Binder mutations against a nuclear transport factor 2 family protein

The target is a nuclear transport factor 2 family protein from Micrococcaceae.

Target sequence: MSSPAALTASRITKEHHTLTQTTSPDQAVIQELEDKRYAAVLNQDYDTFEDLCHADLVYGHTGGNRDSLETYLSKLRSGALRYHRIDHPVENIVLVGDAALVTGQMSADLTINGSNKTLNNSALAVWTKDAGEWKFVAYQPTPQGLSA

Starting minibinder: QLSEEELSKLFSPEEYLELGKRASEIIDAVKAGKASPEMAKEAYSNPVLMHVILTDSGFESPEERRAVLKFIEEEGKQ

Backbone model:
């Protein structure tokens, strides 16, 4: 008796690995910018983070509320949000015209309003090319149930 | 609704953090079923604190956020 389930799982793993090994030059730039925006937040370099952002940023949270750039920066600069660890593996980067759609995972240890929390989310991040520069313009997380 | 500019005139970063801590205390009490009517009235009557509650980054779901806001509105109007 063959084991079709085992063969299917192995094939899916191999195909995923192959796809993640191919990166266009613009995808490599977006990966570097994702690394840079998260590093800026982790290092409390909020001026660099702000410079990476489009003025019209929409930053979503797991509660369904969405911050403007100014509100999100106020939370960061005040310490109402403080990140201590962020893991942000990218699963895919799709380039559509002047937009880059980044899908992946985001997990973090952070302090929210003086209390320590952990995040485990899937995430969509959007970059837009504005006047020849890529700017971070949207973010929306979704909580993950890892046991499913 | 207070604009971001109007809010920046109301408090320093240190005041923002203290409001955030109070907001989290109220949110956590509501989630635990332990919030007093006085907590709801405090939040409902203070537009700055209410703004900080509305924008809190710690809600785990839209349902959780909506439930907390509903409690504050209903109990805070009393």
């Amino acid at each position: 008796m063959s084991s079709p389930a085992a063969l299917t799982a192995s094939r899916i793993t191999k195909e995923h690995h192959t796809l993640t090994q191919t990166t266009s030059p613009d995808q490599a730039v977006i990966q570097e910018l994702e690394d840079k925006r998260y590093a800026a937040v982790l290092n409390q370099d909020y001026d660099t983070f702000e410079d990476l952002c489009h003025a019209d940023l929409v930053y979503g949270h797991t509660g369904g509320n969405r911050d403007s750039l100014e509100t999100y920066l106020s939370k960061l600069r005040s310490g109402a949000l403080r990140y201590h660890r962020i893991d942000h593996p990218v699963e895919n980067i799709v380039l559509v015209g002047d937009a880059a759609l980044v899908t992946g995972q985001m997990s973090a240890d952070l302090t929210i309003n003086g209390s320590n929390k952990t995040l485990n989310n899937s995430a969509l991040a959007v970059w837009t090319k504005d006047a020849g520069e890529w700017k971070f313009v949207a973010y929306q997380p979704t909580p993950q149930g890892l046991s499913a | 609704q207070l604009s971001e500019e109007e809010l920046s005139k109301l408090f320093s970063p240190e005041e923002y953090l203290e409001l955030g801590k109070r907001a989290s205390e109220i949110i956590d009490a509501v989630k635990a079923g332990k919030a007093s009517p006085e907590m709801a009235k405090e939040a409902y009557s203070n537009p700055v604190l209410m703004h900080v509650i509305l924008t809190d980054s710690g809600f785990e779901s839209p349902e959780e956020r909506r439930a907390v806001l509903k409690f504050i509105e209903e109990e805070g109007k009393q």

All structures and binding outcomes described here are computed predictions, not measurements.

Candidate 1 makes the binder mutations E4D/P62K. E4, in helix 1, hydrogen-bonds to target T71, and P62, in helix 5, packs against target G63. The pair ranks far lower than the starting design. D4 only grazes target T71, probably because aspartate is too short to keep the bond, and K62 lies against target G64 instead.

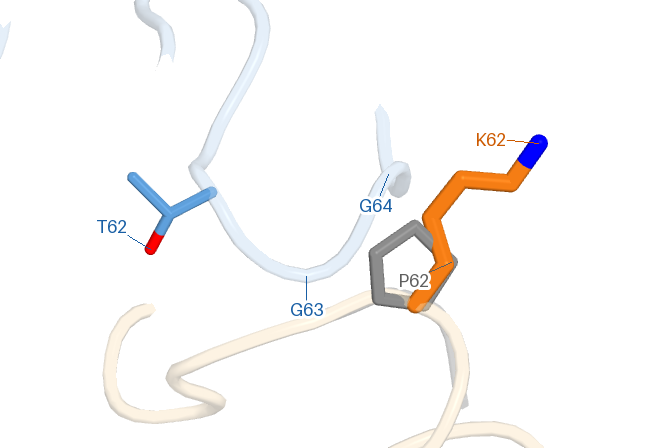
P62K near target T62, G63 and G64, with the old side chain gray, the new one orange and target residues blue. Only one of the repeated predictions is pictured each time, with dashes for its possible hydrogen bonds; a bond that most other predictions lack is treated as absent in the text.

Candidate 2, P13Q/S61Y, changes a helix 2 proline resting on target S78 and a loop serine that brushes target T62 and G63. Predicted binding is reduced. Y61 reaches target P143, but Q13 leaves target S78 and hardly meets R77, so the new ring contact may not repay what is lost.

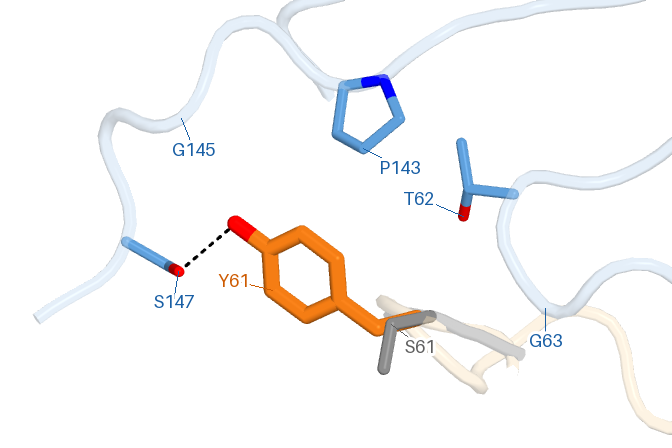
S61Y with target T62, G63 and P143.

Candidate 3 is L17I/R65K. L17, in helix 2, lies against target A80, and R65, in helix 5, against target N65. Although both swaps are conservative, predicted binding is sharply reduced. No reliable pose emerges, so contacts cannot explain the drop.

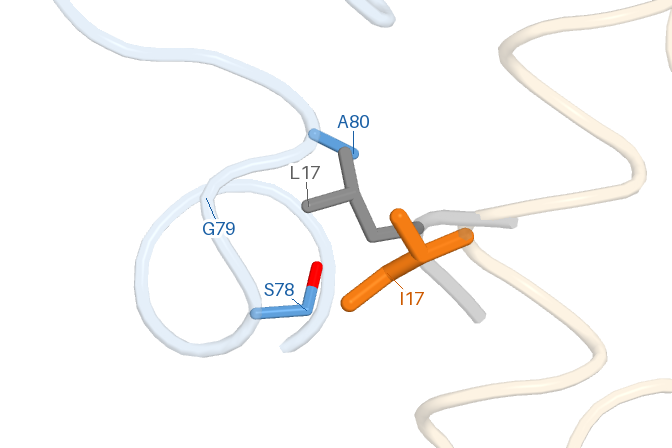
L17I beside target S78, G79 and A80.

In candidate 4, K21N/S57Q, the helix 2 lysine skims target N113 and G114, while the loop serine packs against target H61 and hydrogen-bonds to K75. This design ranks much lower. N21 stays peripheral, and Q57 keeps the serine's partners while adding target L81 and I112. Binder S24 loses its hydrogen bond to target N113, suggesting that the longer glutamine may displace nearby parts of the interface.

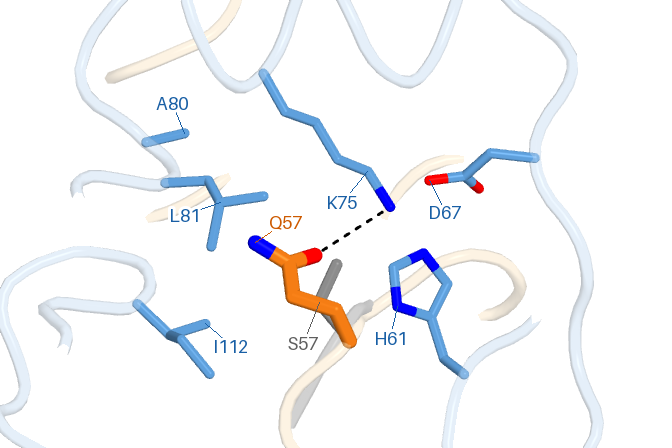
S57Q among target H61, K75, L81 and I112.

Candidate 5, P13K/F59L, replaces the proline on target S78 and a loop phenylalanine whose backbone hydrogen-bonds to target T62 and G63. It ranks far below the running best, still the starting design. Both new residues keep those contacts, but binder Y16 leaves target S74 and binder D56 loses its backbone bond to target N65. The original side chains may help position their neighbours.

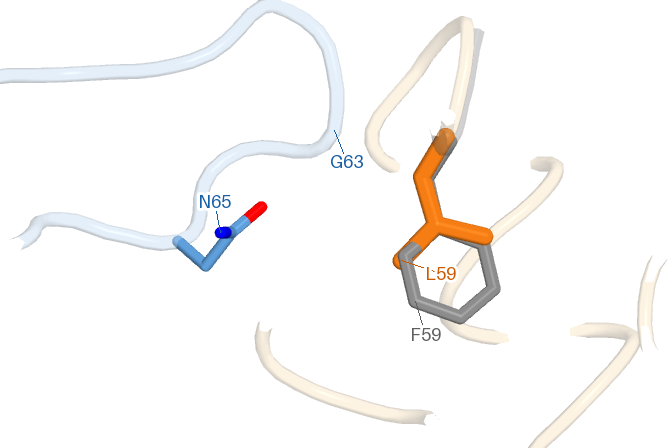
F59L near target G63 and N65.

Candidate 6 combines G20V/R65K. G20, in helix 2, makes a backbone hydrogen bond to target N113, and R65 rests on target N65. The result is a large reduction in predicted binding. V20 packs against target A80 and N113, while K65 scarcely reaches target N65. Binder Y16, D56 and S57 also lose contacts, which suggests a shift in how the binder sits.

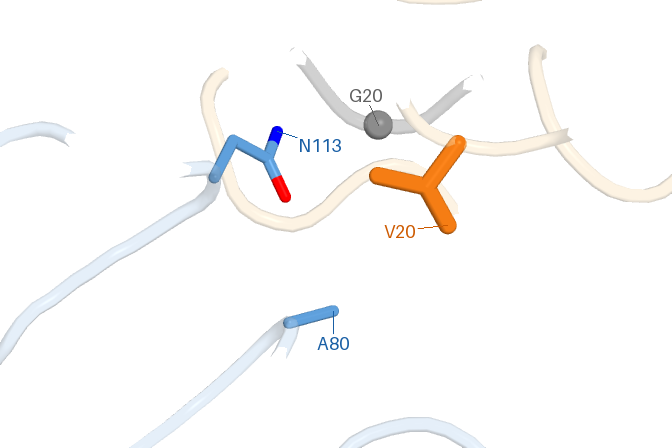
G20V with target A80 and N113.

Candidate 7, S24T/S57K, alters two hydrogen-bonding serines: S24 in helix 2 bonds to target N113, and S57 to target K75. It ranks far lower, and its placement on the target is uncertain. A lysine at 57 could crowd the site and repel target K75, though no dependable structure confirms this.

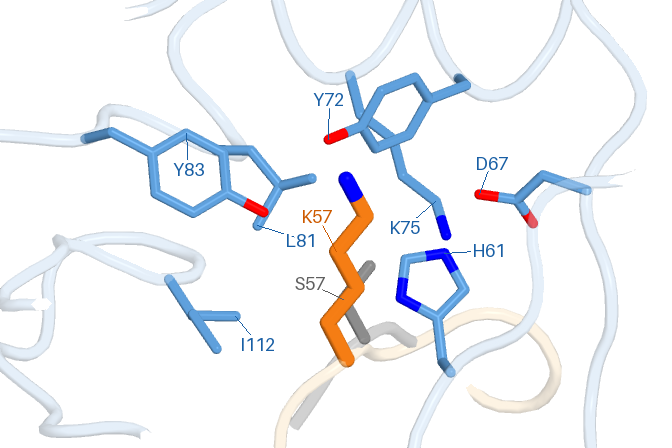
S57K laid onto the earlier design's pose, near target H61, K75, L81 and I112.

Candidate 8 is P13I/E60Y. P13 contacts target S78, and the loop residue E60 lightly touches target T62 and P143. Predicted binding is greatly reduced. With no trustworthy pose for this more hydrophobic variant, the cause remains open.

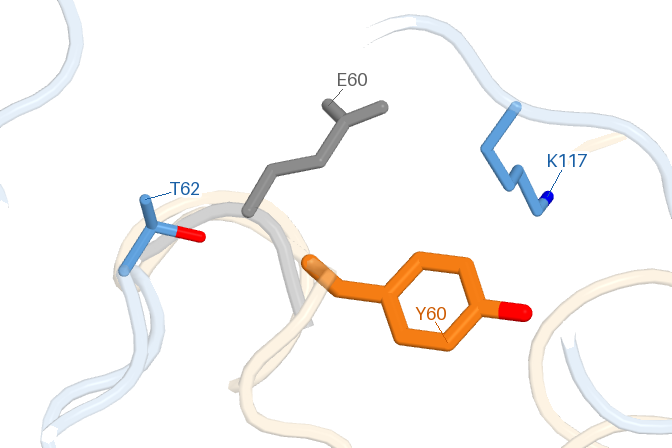
E60Y with target T62 and K117.

Candidate 9, G20R/S61N, replaces the glycine whose backbone bonds to target N113 and the serine at the edge of target T62 and G63. It ranks higher and becomes the running best, so both mutations carry forward. R20 packs against target K75 and A80, despite bringing its positive charge close to that lysine, while N61 remains marginal. Binder E4 gains a hydrogen bond to target S74, and binder Y16 leaves target A80. Arginine's long side chain plausibly covers surface that glycine cannot, but neither mutation is tested alone.

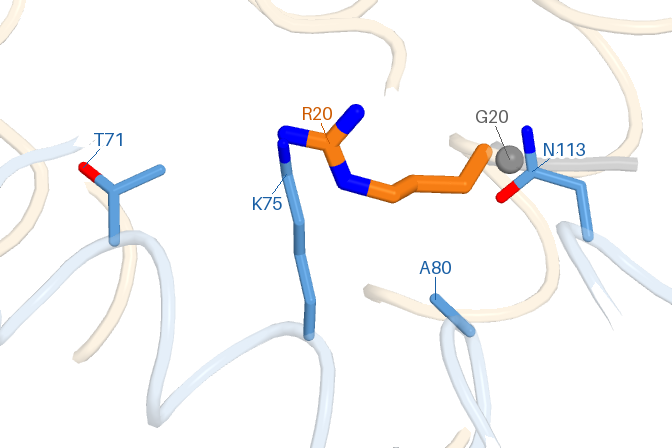
G20R among target T71, K75, A80 and N113.

Candidate 10 adds T55R/S57F. T55, in helix 4, bonds through its backbone to target K75; S57 also bonds to that lysine and now packs against target H61 and L81. Predicted binding is heavily reduced, and no convincing pose is found. Two bulky side chains, one positive, may be too much around target K75.

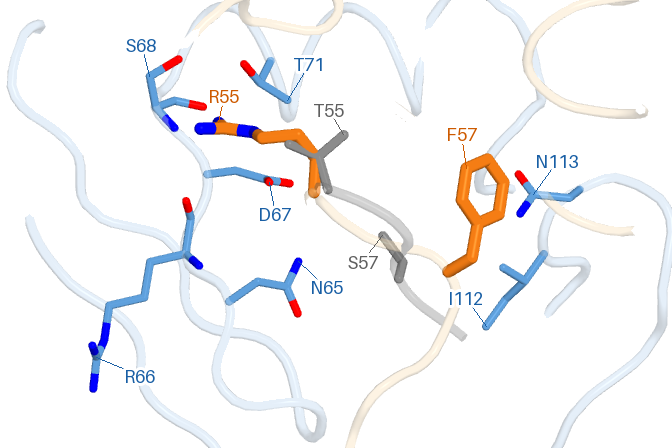
T55R/S57F laid onto the earlier design's pose, near target N65, D67, T71 and I112.

Candidate 11, L54H/T55D, changes adjacent helix 4 residues: L54, which grazes target N65, and T55, with its backbone bond to target K75. Predicted binding is improved, and both mutations join G20R/S61N in the running best. H54 still makes little contact. The D55 backbone bonds to target N65 as well as K75, and binder S57 gains a hydrogen bond to target H61, while binder P13 leaves target S78. The better backbone fit may outweigh placing an acid near target D67, although the credit belongs to the pair.

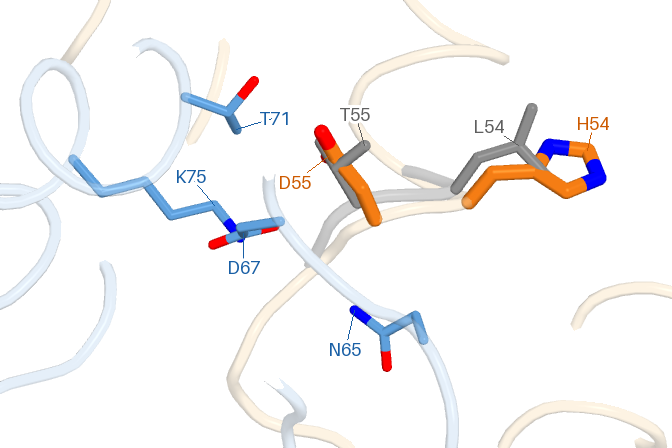
L54H/T55D with target N65, D67, T71 and K75.

Candidate 12 is L17Q/R65Y, at the leucine on target A80 and the arginine on target N65. Against the running best, it ranks much lower. Q17 hydrogen-bonds to target S78, Y65 packs against target G63 and N65, and binder R20 gains bonds to target S74 and S78. However, binder Y16 comes off those same two serines. The new polar contacts seem a poor exchange for the packing of L17 and Y16.

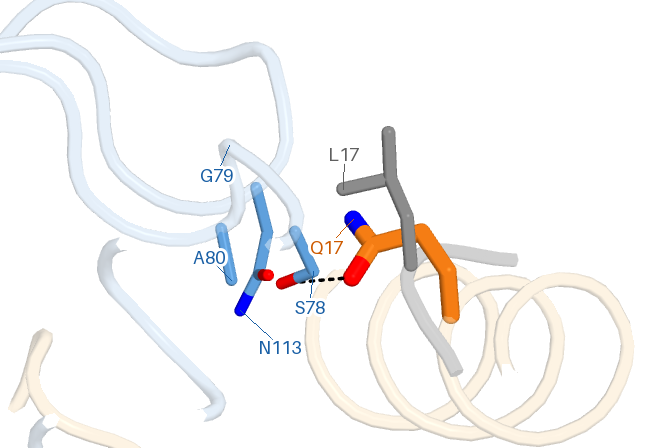
L17Q near target S78, A80 and N113.

Candidate 13, R20Y/R65Y, replaces the arginine on target K75 and A80 and the one on target N65. Predicted binding is again strongly reduced. Y20 keeps the packing, adds target N113 and removes the like-charge pairing, while Y65 adds target G63. Yet the hydrogen bonds from binder E4 to target S74 and from binder S57 to target H61 disappear, perhaps because the rings seat the binder differently.

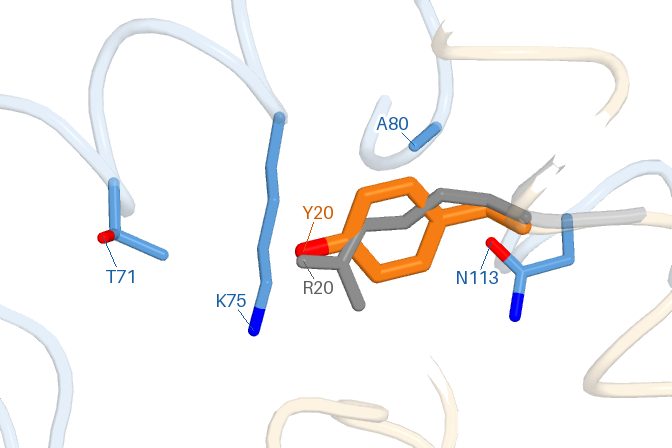
R20Y with target K75, A80 and N113.

Candidate 14, R20H/D55A, changes two residues that sit near like charges, R20 by target K75 and D55 by target D67. It ranks lower. H20 packs against target K75, A80 and N113, and A55 retains the backbone bonds, but binder E4 and S57 lose the same hydrogen bonds as in candidate 13. Relieving the apparent repulsions is evidently not enough to offset the other changes.

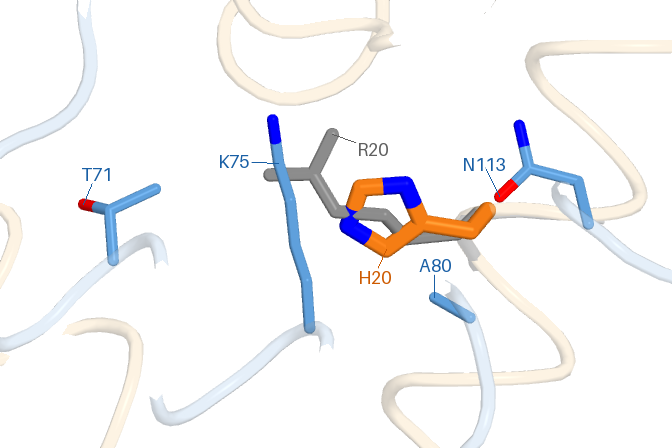
R20H beside target K75, A80 and N113.

Candidate 15 is L17E/F59E. L17 rests on target A80, and the F59 backbone pairs with target T62 and G63. The design ranks far lower and cannot be placed with confidence. Charging two hydrophobic positions could disturb the interface or the binder's own fold.

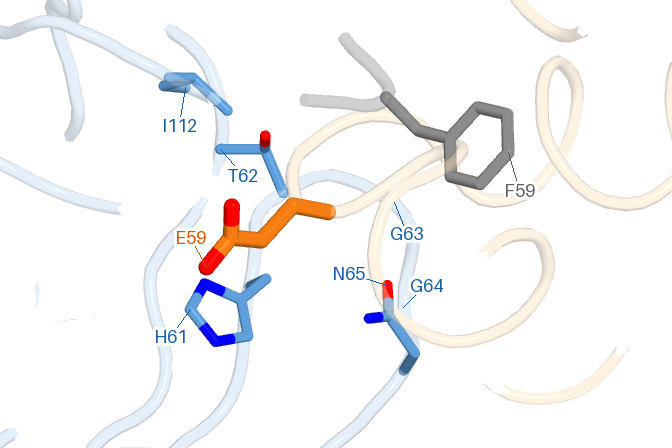
F59E laid onto the earlier design's pose, near target H61, T62, G63 and N65.

Candidate 16, L17K/V48K, changes the leucine on target A80 and a helix 4 valine with no consistent target contact. Predicted binding is markedly reduced. K17 gives up target A80 and only brushes S78, while K48 makes no lasting contact. Binder Y16 gains a hydrogen bond to target S74, but binder E4 comes off target E70 and S74. Lost packing is a likely contributor, and V48K might also unsettle the fold.

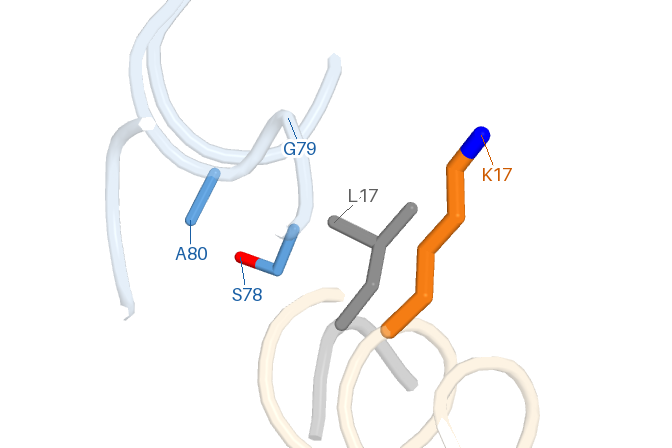
L17K with target S78, G79 and A80.

Candidate 17 is S57V/P62K. S57 hydrogen-bonds to target H61 and K75, and P62 sits on target G63. It ranks far below the running best. V57 packs against target H61, K75 and I112 but has no hydroxyl for the serine's bonds, and K62 again moves to target G64. Binder D55 gains a salt bridge to target K75, while binder E4 loses its bond to target T71. The lost hydrogen bonds probably matter, though P62K may share the cost.

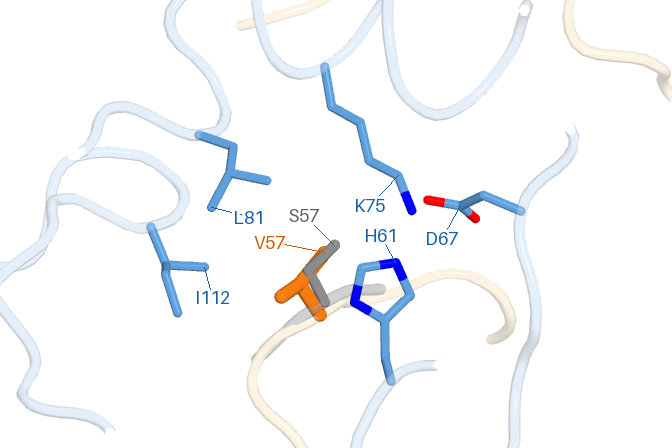
S57V among target H61, K75, L81 and I112.

The overall best is candidate 11, carrying G20R/L54H/T55D/S61N. It ranks far higher than the starting design, and its interface is predicted with confidence.

Final sequence: QLSEEELSKLFSPEEYLELRKRASEIIDAVKAGKASPEMAKEAYSNPVLMHVIHDDSGFENPEERRAVLKFIEEEGKQ

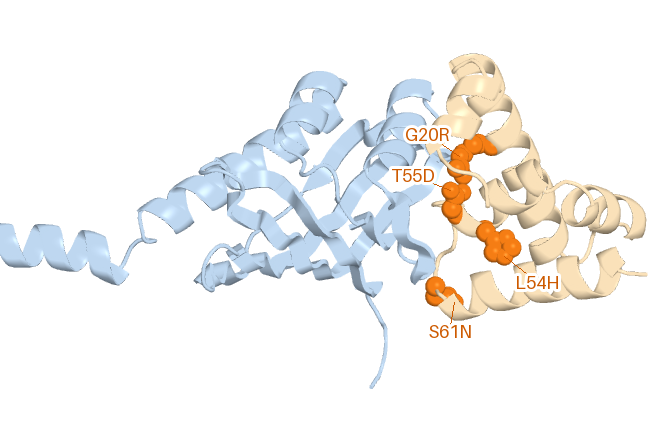
The whole final complex, with the target pale blue, the binder pale orange and side chains that differ from the start as orange spheres.

The predictions favor a binder that holds two neighbouring parts of this target. Along the target helix from E70 to S78 and the adjoining A80, they favor binder E4 for its reach and hydrogen bonds, Y16 and L17 for packing, and the long, flexible R20 against target K75. Binder K21 and S24 rest on target N113. Along target H61 to N65, they favor backbone hydrogen bonds from binder D55, D56 and F59, a small hydroxyl side chain at 57 bonding to target H61 and K75, and packing from binder P62 and R65. Binder H54 and N61 accompany the gains but make little contact themselves.

The predictions disfavor larger or nonpolar residues at binder position 57, rings in place of R20, and replacements for L17, F59, P62 or R65. Every mutation comes paired with another, so these preferences are inferences. Extra contacts or the removal of a nearby like charge do not by themselves improve predicted binding, and the existing packing and hydrogen bonds appear to deserve priority.